Researcher: The target is Type-4 uracil-DNA glycosylase from unclassified Candidatus Omnitrophota.

Target sequence: MMSLEEKKLKIEKLRGKISCCKRCALFATRTNVVPGEGDCNADIMFIGEAPGRNEDLKGKPFVGRAGDVFDKLLDSVGLTRQQIYLCNILKCRPPGNRNPLSSEIKSCVGSLDIQIKVVDPQVIGTLGNFSTTYIFEKFGIPAAKISAVAGKVFDVDPSFGKIKIVPLFHPAVATYNVHKTDQLINDFQIFKRFISSKKISVSNNEDTSSQMEWAL

Starting binder sequence: PPEGLTPQERAAYEAMRRFREEFNFSPSDETFVNAFLAMLSPEEREALFGKNPGYYEMLERLSRRYLA

A model of the two together, with the target as the first chain:
């Protein structure tokens, strides 16, 4: 089992490798890498598709209109970005916000696999078709359309340990549609059952906050 | 280390072995080589594989044969 300190060091090392990455052509058109953010020891990890324009400019995931929807989803279950780990399949923006290419995904998922291994989450929420497809393939879940599986829970027990996979529609589907937002909120309620494990852990880590201030 | 490796193969094998130990990855994981490559800087990739267009196949072969 990795300690919290080991997880922090490994995630920071990976962020350094991503910042200089040239494994696919997107390095030539990105402004900033978008490695991900959040609690490297989170029980809940969310995986989106790719950076958009705002994410590319700011170097942070989900900071545009889809990010506003994602924050509403977190709020609906009492989560903050500091309680989860958030990233995308791709760490660099496709030009014009086009869909990721298969070759780009293939080149970039090694970074995601390290994030999954290091964070070691109890549950992964996949946001949209591209992340759902990759995670289903990785864990041996038969391929399915997101419309058929959204909001369902898949229990897997690979050599990595027990993990739950929860496919979801990407928040972007609701940026201009209140009814889609309500549907996403309903699907998102499944994550409430994983919060109590995190609350127990937080109450026992009183000294962790003073250590975090030292790290600066 | 295994016998009969070229210098490049030996360096790649040792780098992958250290990576496996550091991250506790299973070499039988289909994504092992991709995860290993993600932890290399452009300079480290150049030093290990420079002008070998077949490096990916080499890494897969070495991983399956000697690390799995």
């Amino acid at each position: 089992m990795m300690s919290l300190e080991e997880k922090k060091l490994k995630i920071e090392k990976l962020r350094g490798k991503i910042s200089c990455c040239k494994r696919c052509a997107l390095f030539a058109t990105r402004t900033n890498v978008v490695p991900g953010e959040g609690d490297c020891n989170a029980d809940i990890m969310f995986i989106g598709e790719a950076p958009g324009r705002n994410e590319d400019l700011k170097g942070k995931p989900f900071v545009g209109r889809a990010g506003d929807v994602f924050d509403k989803l977190l709020d609906s279950v009492g989560l903050t970005r500091q309680q989860i780990y958030l990233c995308n399949i791709l760490k660099c923006r496709p030009p014009g916000n086009r869909n990721p290419l298969s070759s780009e995904i293939k080149s970039c998922v090694g970074s995601l696999d390290i994030q999954i291994k290091v964070v070691d989450p109890q549950v992964i929420g996949t946001l949209g078709n591209f992340s759902t497809t990759y995670i289903f393939e990785k864990f041996g879940i038969p391929a399915a359309k997101i419309s058929a599986v959204a909001g369902k829970v898949f229990d897997v027990d690979p050599s990595f340990g027990k993990i739950k996979i929860v496919p979801l529609f990407h928040p972007a589907v609701a940026t201009y549609n209140v009814h889609k937002t309500d549907q996403l909120i309903n699907d998102f309620q499944i994550f409430k059952r994983f919060i109590s494990s995190k609350k127990i852990s937080v109450s026992n880590n009183e000294d962790t906050s003073s250590q975090m201030e030292w790290a600066l | 280390p295994p016998e009969g490796l070229t210098p490049q193969e030996r360096a790649a094998y040792e780098a992958m072995r250290r990576f496996r130990e550091e991250f506790n990855f299973s070499p039988s994981d289909e994504t092992f080589v991709n995860a290993f490559l993600a932890m290399l800087s452009p300079e480290e990739r150049e030093a290990l594989f420079g002008k070998n267009p077949g490096y990916y196949e080499m890494l897969e072969r070495l991983s399956r044969r000697y690390l799995a």

Modeller: All structures and binding effects discussed here are predicted by computation rather than measured.

Researcher: What does p.Phe23Asp + p.Asn24Trp do, where the binder's first helix runs into a loop?

Modeller: Predicted affinity is lower, so the starting design stays. Binder Phe23 originally rests against target Lys10, Ile114 and Val118, while binder Asn24 has a backbone hydrogen bond to target Lys117. The variant cannot be placed reliably. A charged aspartate probably suits that greasy patch poorly, but the tryptophan may contribute too.

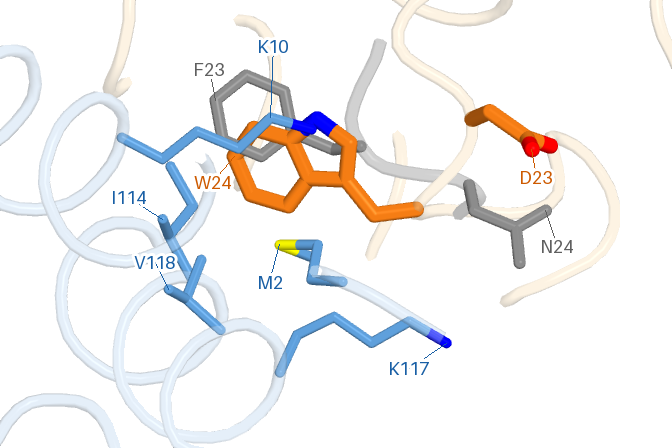
Binder p.Phe23Asp + p.Asn24Trp near target Lys10, Ile114, Lys117 and Val118, with old side chains gray, new ones orange and target residues blue. Throughout, dashed lines are the polar contacts of just the one model drawn; the text counts only contacts that most of the models share.

Researcher: What about p.Ser41Glu, in the loop before helix 3?

Modeller: The modelled interaction gets much weaker. Binder Ser41 only grazes target Lys17 and Cys20, and with glutamate no dependable arrangement emerges. A longer, charged side chain may not fit this turn, though such light contacts don't explain so large a loss.

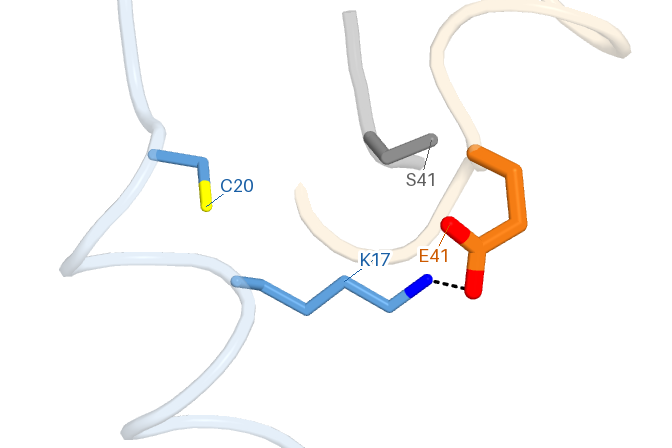
Binder p.Ser41Glu with target Lys17 and Cys20.

Researcher: And p.Glu22Lys, in helix 1?

Modeller: It is predicted to be strongly deleterious. Binder Glu22 forms a salt bridge with target Lys13. The variant's placement is uncertain, but reversing the charge presumably turns that attraction into repulsion.

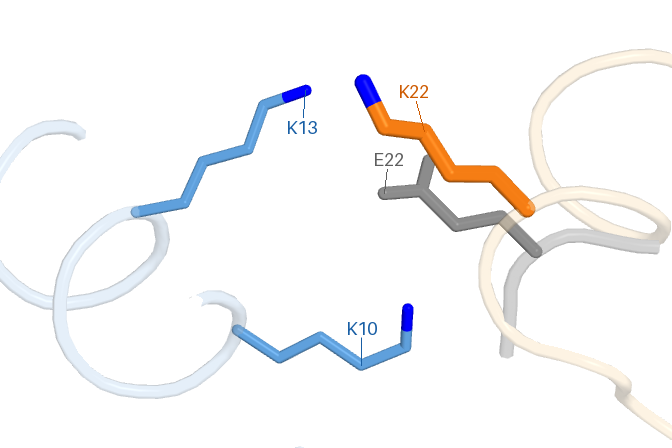
Binder p.Glu22Lys with target Lys10 and Lys13.

Researcher: How does p.Asn34His fare in helix 2?

Modeller: It is predicted to be neutral and is not kept. Binder Asn34 brushes target Lys106 and Gly110, whereas histidine settles against that lysine. The closer contact apparently adds little.

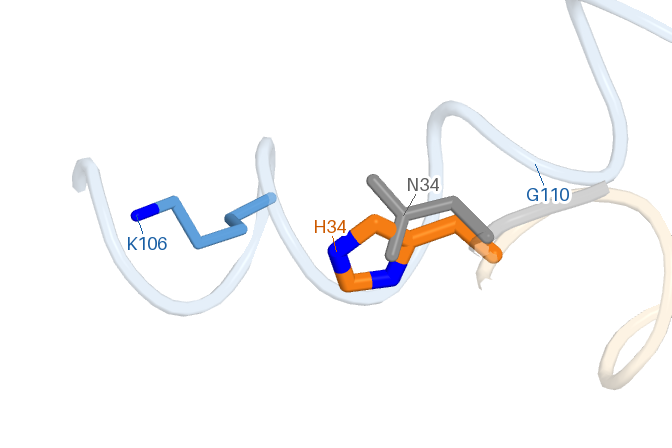
Binder p.Asn34His with target Lys106 and Gly110.

Researcher: What happens with p.Asp29Ser, in the loop before helix 2?

Modeller: Predicted affinity is much higher, making this the best design so far. Binder Asp29 hardly reaches target Lys138, and serine has no persistent target contact, although binder Glu22 now leans on target Lys10. The contacts don't readily explain the size of the gain. Serine might act indirectly, through the shape of the loop.

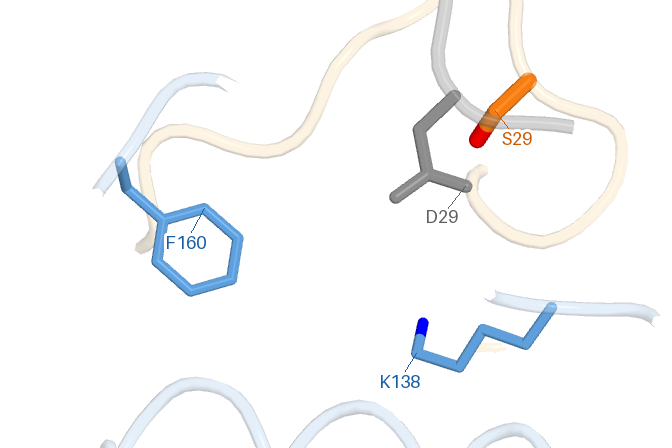
Binder p.Asp29Ser with target Lys138 and Phe160.

Researcher: With that serine carried forward, what does p.Thr31Phe + p.Glu44Asp do, in helices 2 and 3?

Modeller: The pair is computed to be highly unfavorable. Beforehand, binder Thr31 sits against target Asp113, and binder Glu44 makes a salt bridge with target Lys17. The new contacts can't be established. Phenylalanine may be too bulky and nonpolar beside the carboxylate, and aspartate may be too short for the bridge, but their effects can't be separated.

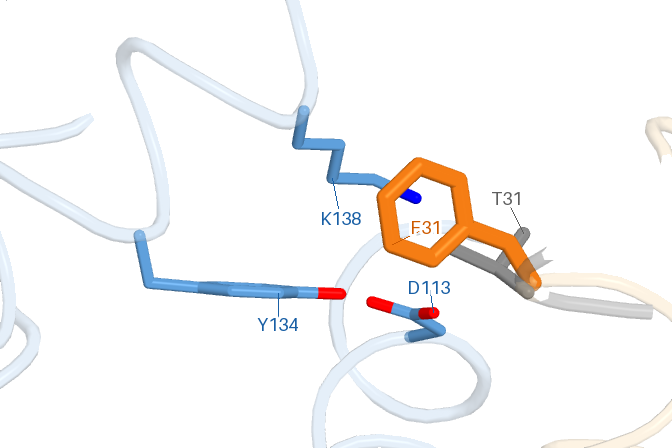
Binder p.Thr31Phe with target Asp113, Tyr134 and Lys138.

Researcher: And p.Ala38Tyr + p.Glu44Trp, in the same two helices?

Modeller: Predicted affinity is far lower, with no trustworthy model of the complex. Binder Ala38 lies against target Gly110 and Ser111, where a ring probably lacks room. Tryptophan also removes the charge that pairs with target Lys17. Either mutation could be responsible.

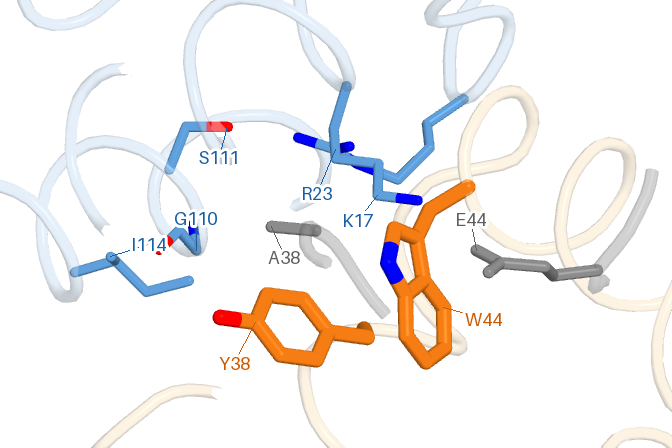
Binder p.Ala38Tyr + p.Glu44Trp laid onto the earlier design's pose, with target Lys17, Arg23, Gly110, Ser111 and Ile114.

Researcher: What about p.Asn24Gly, in the loop after helix 1?

Modeller: The modelled interaction is about as strong as before, and asparagine stays. Glycine preserves the backbone hydrogen bond to target Lys117, which suggests the asparagine side chain is dispensable. Binder Glu22 loses its packing against target Lys10 without evident net cost.

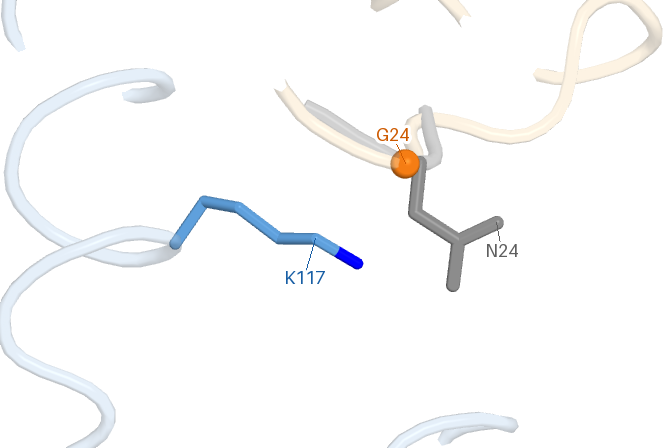
Binder p.Asn24Gly with target Lys117.

Researcher: How does p.Met39Tyr do, at the end of helix 2?

Modeller: It is computed to be very unfavorable. Binder Met39 nestles among target Lys13, Leu14 and Ile114, while the tyrosine variant finds no well-defined position. Flexible methionine can plausibly mould itself to a space that a rigid ring with a polar tip cannot.

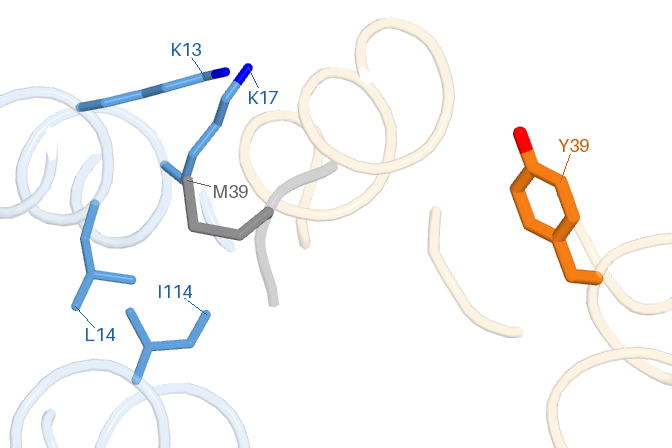
Binder p.Met39Tyr laid onto the earlier design's pose, with target Lys13, Leu14, Lys17 and Ile114.

Researcher: What comes of p.Glu30Asp + p.Glu44Gln, in helices 2 and 3?

Modeller: The modelled interaction gets weaker. Binder Glu30 sits near the like charge of target Glu137, and the shorter aspartate avoids that contact. At binder position 44, glutamine still reaches target Lys17, but a hydrogen bond replaces the salt bridge. Losing the charge pair probably outweighs any relief from repulsion, although neither mutation appears alone.

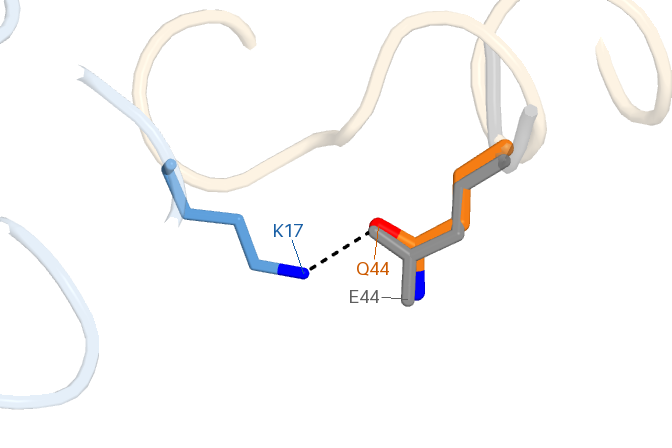
Binder p.Glu44Gln with target Lys17.

Researcher: And p.Phe23Trp + p.Arg45His, in helices 1 and 3?

Modeller: The pair is predicted to be beneficial and gives the new best design so far. Binder Trp23 covers target Lys10, Ile114 and Val118 as phenylalanine does, with a larger ring system. Binder Arg45 only skims target Arg23, whereas histidine hydrogen bonds to it and is mostly uncharged. Elsewhere, binder Glu22 stops packing against target Lys10, and binder Glu30 is no longer close to target Glu137. Fuller burial and less repulsion could both help, so neither mutation gets sole credit.

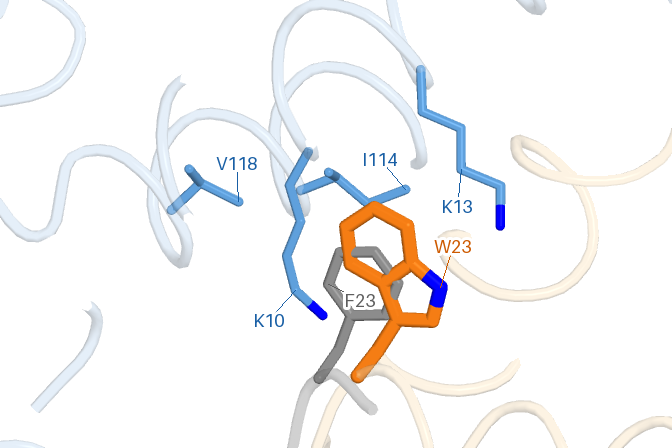
Binder p.Phe23Trp with target Lys10, Lys13, Ile114 and Val118.

Researcher: From that design, what does p.Trp23Tyr + p.Asn24Gly do?

Modeller: Predicted affinity is essentially unchanged, so neither is adopted. Tyrosine covers the same patch, and glycine keeps the backbone bond to target Lys117. Binder Glu22 trades its backbone bond to target Lys10 and its bridge to target Lys13 for a bridge to that Lys10, while binder Glu30 again approaches target Glu137. The patch seems to accept various aromatic rings.

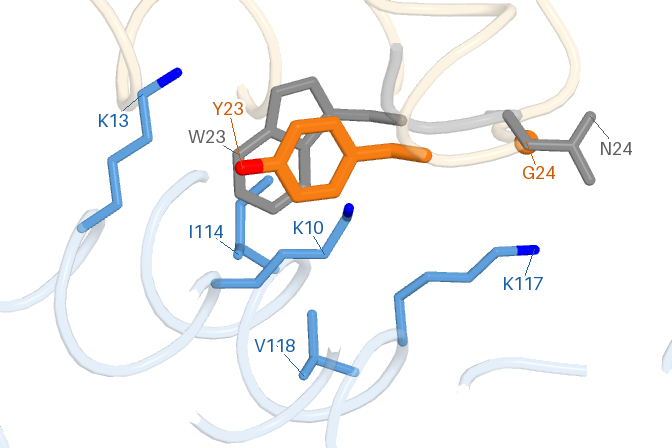
Binder p.Trp23Tyr + p.Asn24Gly with target Lys10, Lys13, Ile114, Lys117 and Val118.

Researcher: What about p.Phe25Val + p.Leu40Ile, in the loops flanking helix 2?

Modeller: That is predicted to be deleterious. Binder Phe25 lies across target Asp113, Ile114 and Lys117, but valine makes no lasting contact. Binder position 40 keeps its backbone hydrogen bond to target Arg23 with either side chain. The missing ring is therefore the likelier cause, though it isn't isolated.

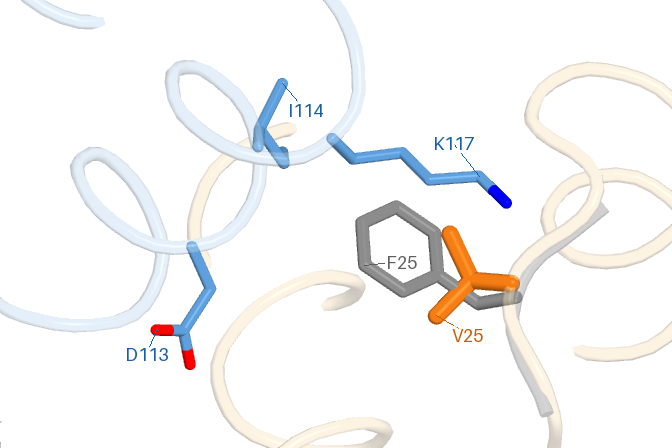
Binder p.Phe25Val with target Asp113, Ile114 and Lys117.

Researcher: How does p.Thr31Ser + p.Glu60Arg fare, in helices 2 and 4?

Modeller: The modelled interaction gets stronger, and both mutations join the best design so far. Binder Ser31 retains threonine's packing against target Asp113 and adds hydrogen bonds to that residue and target Lys138. Dropping the methyl group may let the hydroxyl orient better. Binder position 60 has no stable target contact before or after, but its charge reversal could still matter.

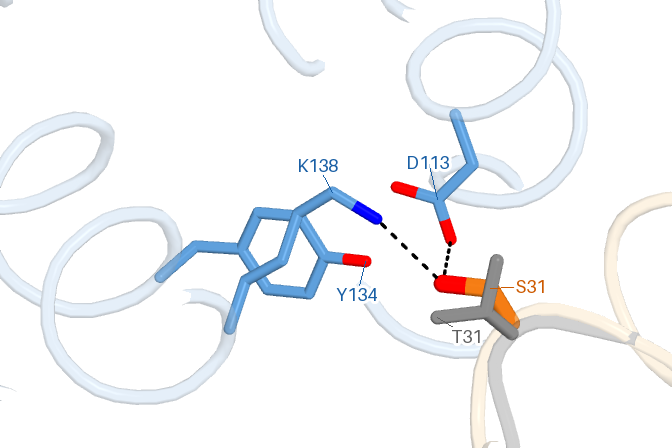
Binder p.Thr31Ser with target Asp113, Tyr134 and Lys138.

Researcher: And p.Leu37Tyr + p.Ala38Trp, side by side in helix 2?

Modeller: Predicted affinity is much lower. Binder Ala38 touches just target Gly110, whereas tryptophan also reaches target Leu14, Lys17, Ile18, Cys21, Arg23 and Ser111, with backbone-mediated hydrogen bonds to target Arg23 and Ser107. Binder Tyr37 keeps leucine's backbone bond to target Arg23 but loses the packing there. Binder Phe25 comes away from target Asp113 and Ile114, and binder Met39 leaves target Leu14 while gaining a backbone bond to target Lys17. The added bulk seems to pry established contacts apart, so more touching need not mean a better fit.

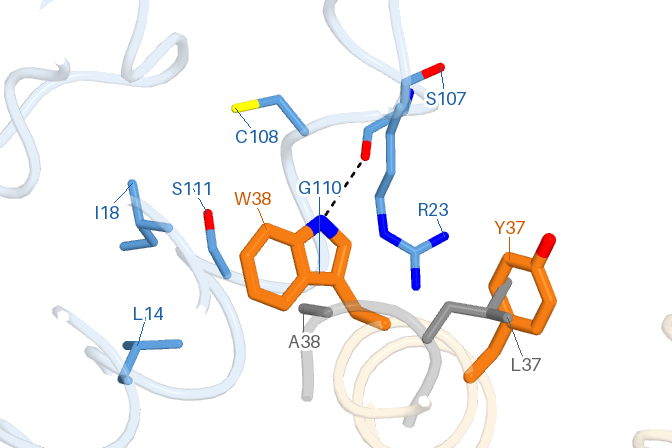
Binder p.Leu37Tyr + p.Ala38Trp with target Leu14, Ile18, Arg23, Ser107, Gly110 and Ser111.

Researcher: What does p.Leu37Glu + p.Ser41Tyr do, in helix 2 and the following loop?

Modeller: It is computed to be strongly unfavorable, and the binder's placement becomes unclear. Glutamate replaces the leucine resting on target Arg23, and tyrosine replaces the small serine near target Lys17 and Cys20. Crowding at binder position 41 would fit the p.Ser41Glu result too, but losing leucine may also count.

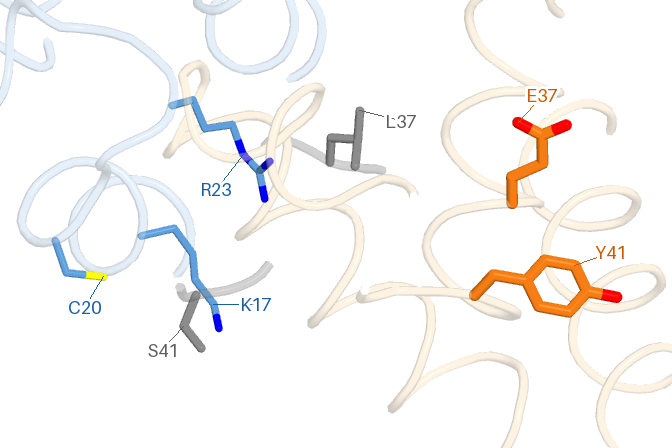
Binder p.Leu37Glu + p.Ser41Tyr laid onto the earlier design's pose, with target Lys17, Cys20 and Arg23.

Researcher: Which design is best overall?

Modeller: The one carrying p.Phe23Trp + p.Asp29Ser + p.Thr31Ser + p.Arg45His + p.Glu60Arg. Its predicted affinity is far higher than the starting design's, and its interface is modelled with confidence.

Final binder sequence: PPEGLTPQERAAYEAMRRFREEWNFSPSSESFVNAFLAMLSPEEHEALFGKNPGYYEMLRRLSRRYLA

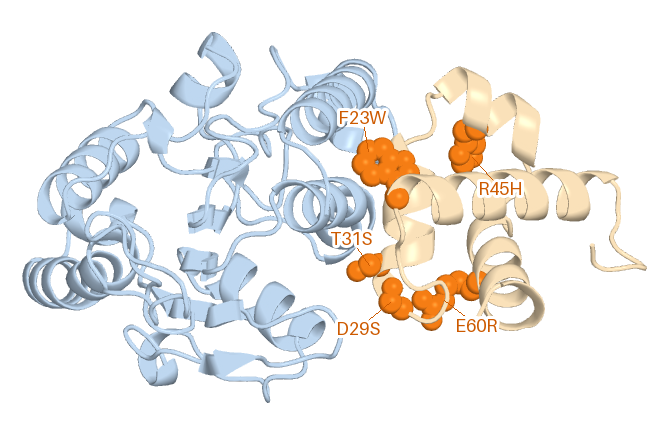
The whole final complex, with the target pale blue, the binder pale orange and side chains that differ from the start as orange spheres.

Researcher: So what does this target want from a binder?

Modeller: The predictions favor a hydrophobic center around target Ile114, built from aromatic rings at binder positions 23 and 25, a flexible Met39, and small Ala35 and Ala38. Around it, they favor binder Glu22 and Glu44 pairing with target Lys13 and Lys17. Binder Ser31 offers a small hydroxyl to target Asp113 and Lys138, and binder His45 joins backbone bonds from positions 37 and 40 in holding target Arg23, though Ser31 and His45 each arrive alongside another mutation. Serine is also strongly preferred to aspartate at binder position 29, despite making no lasting contact.

The predictions argue against reversing the charge of binder Glu22, putting tyrosine at position 39 or enlarging Ser41. With less certainty, because the mutations come in pairs, they also discourage replacing binder Glu44, removing the rings at 23 or 25, and adding bulk at 31 or 38.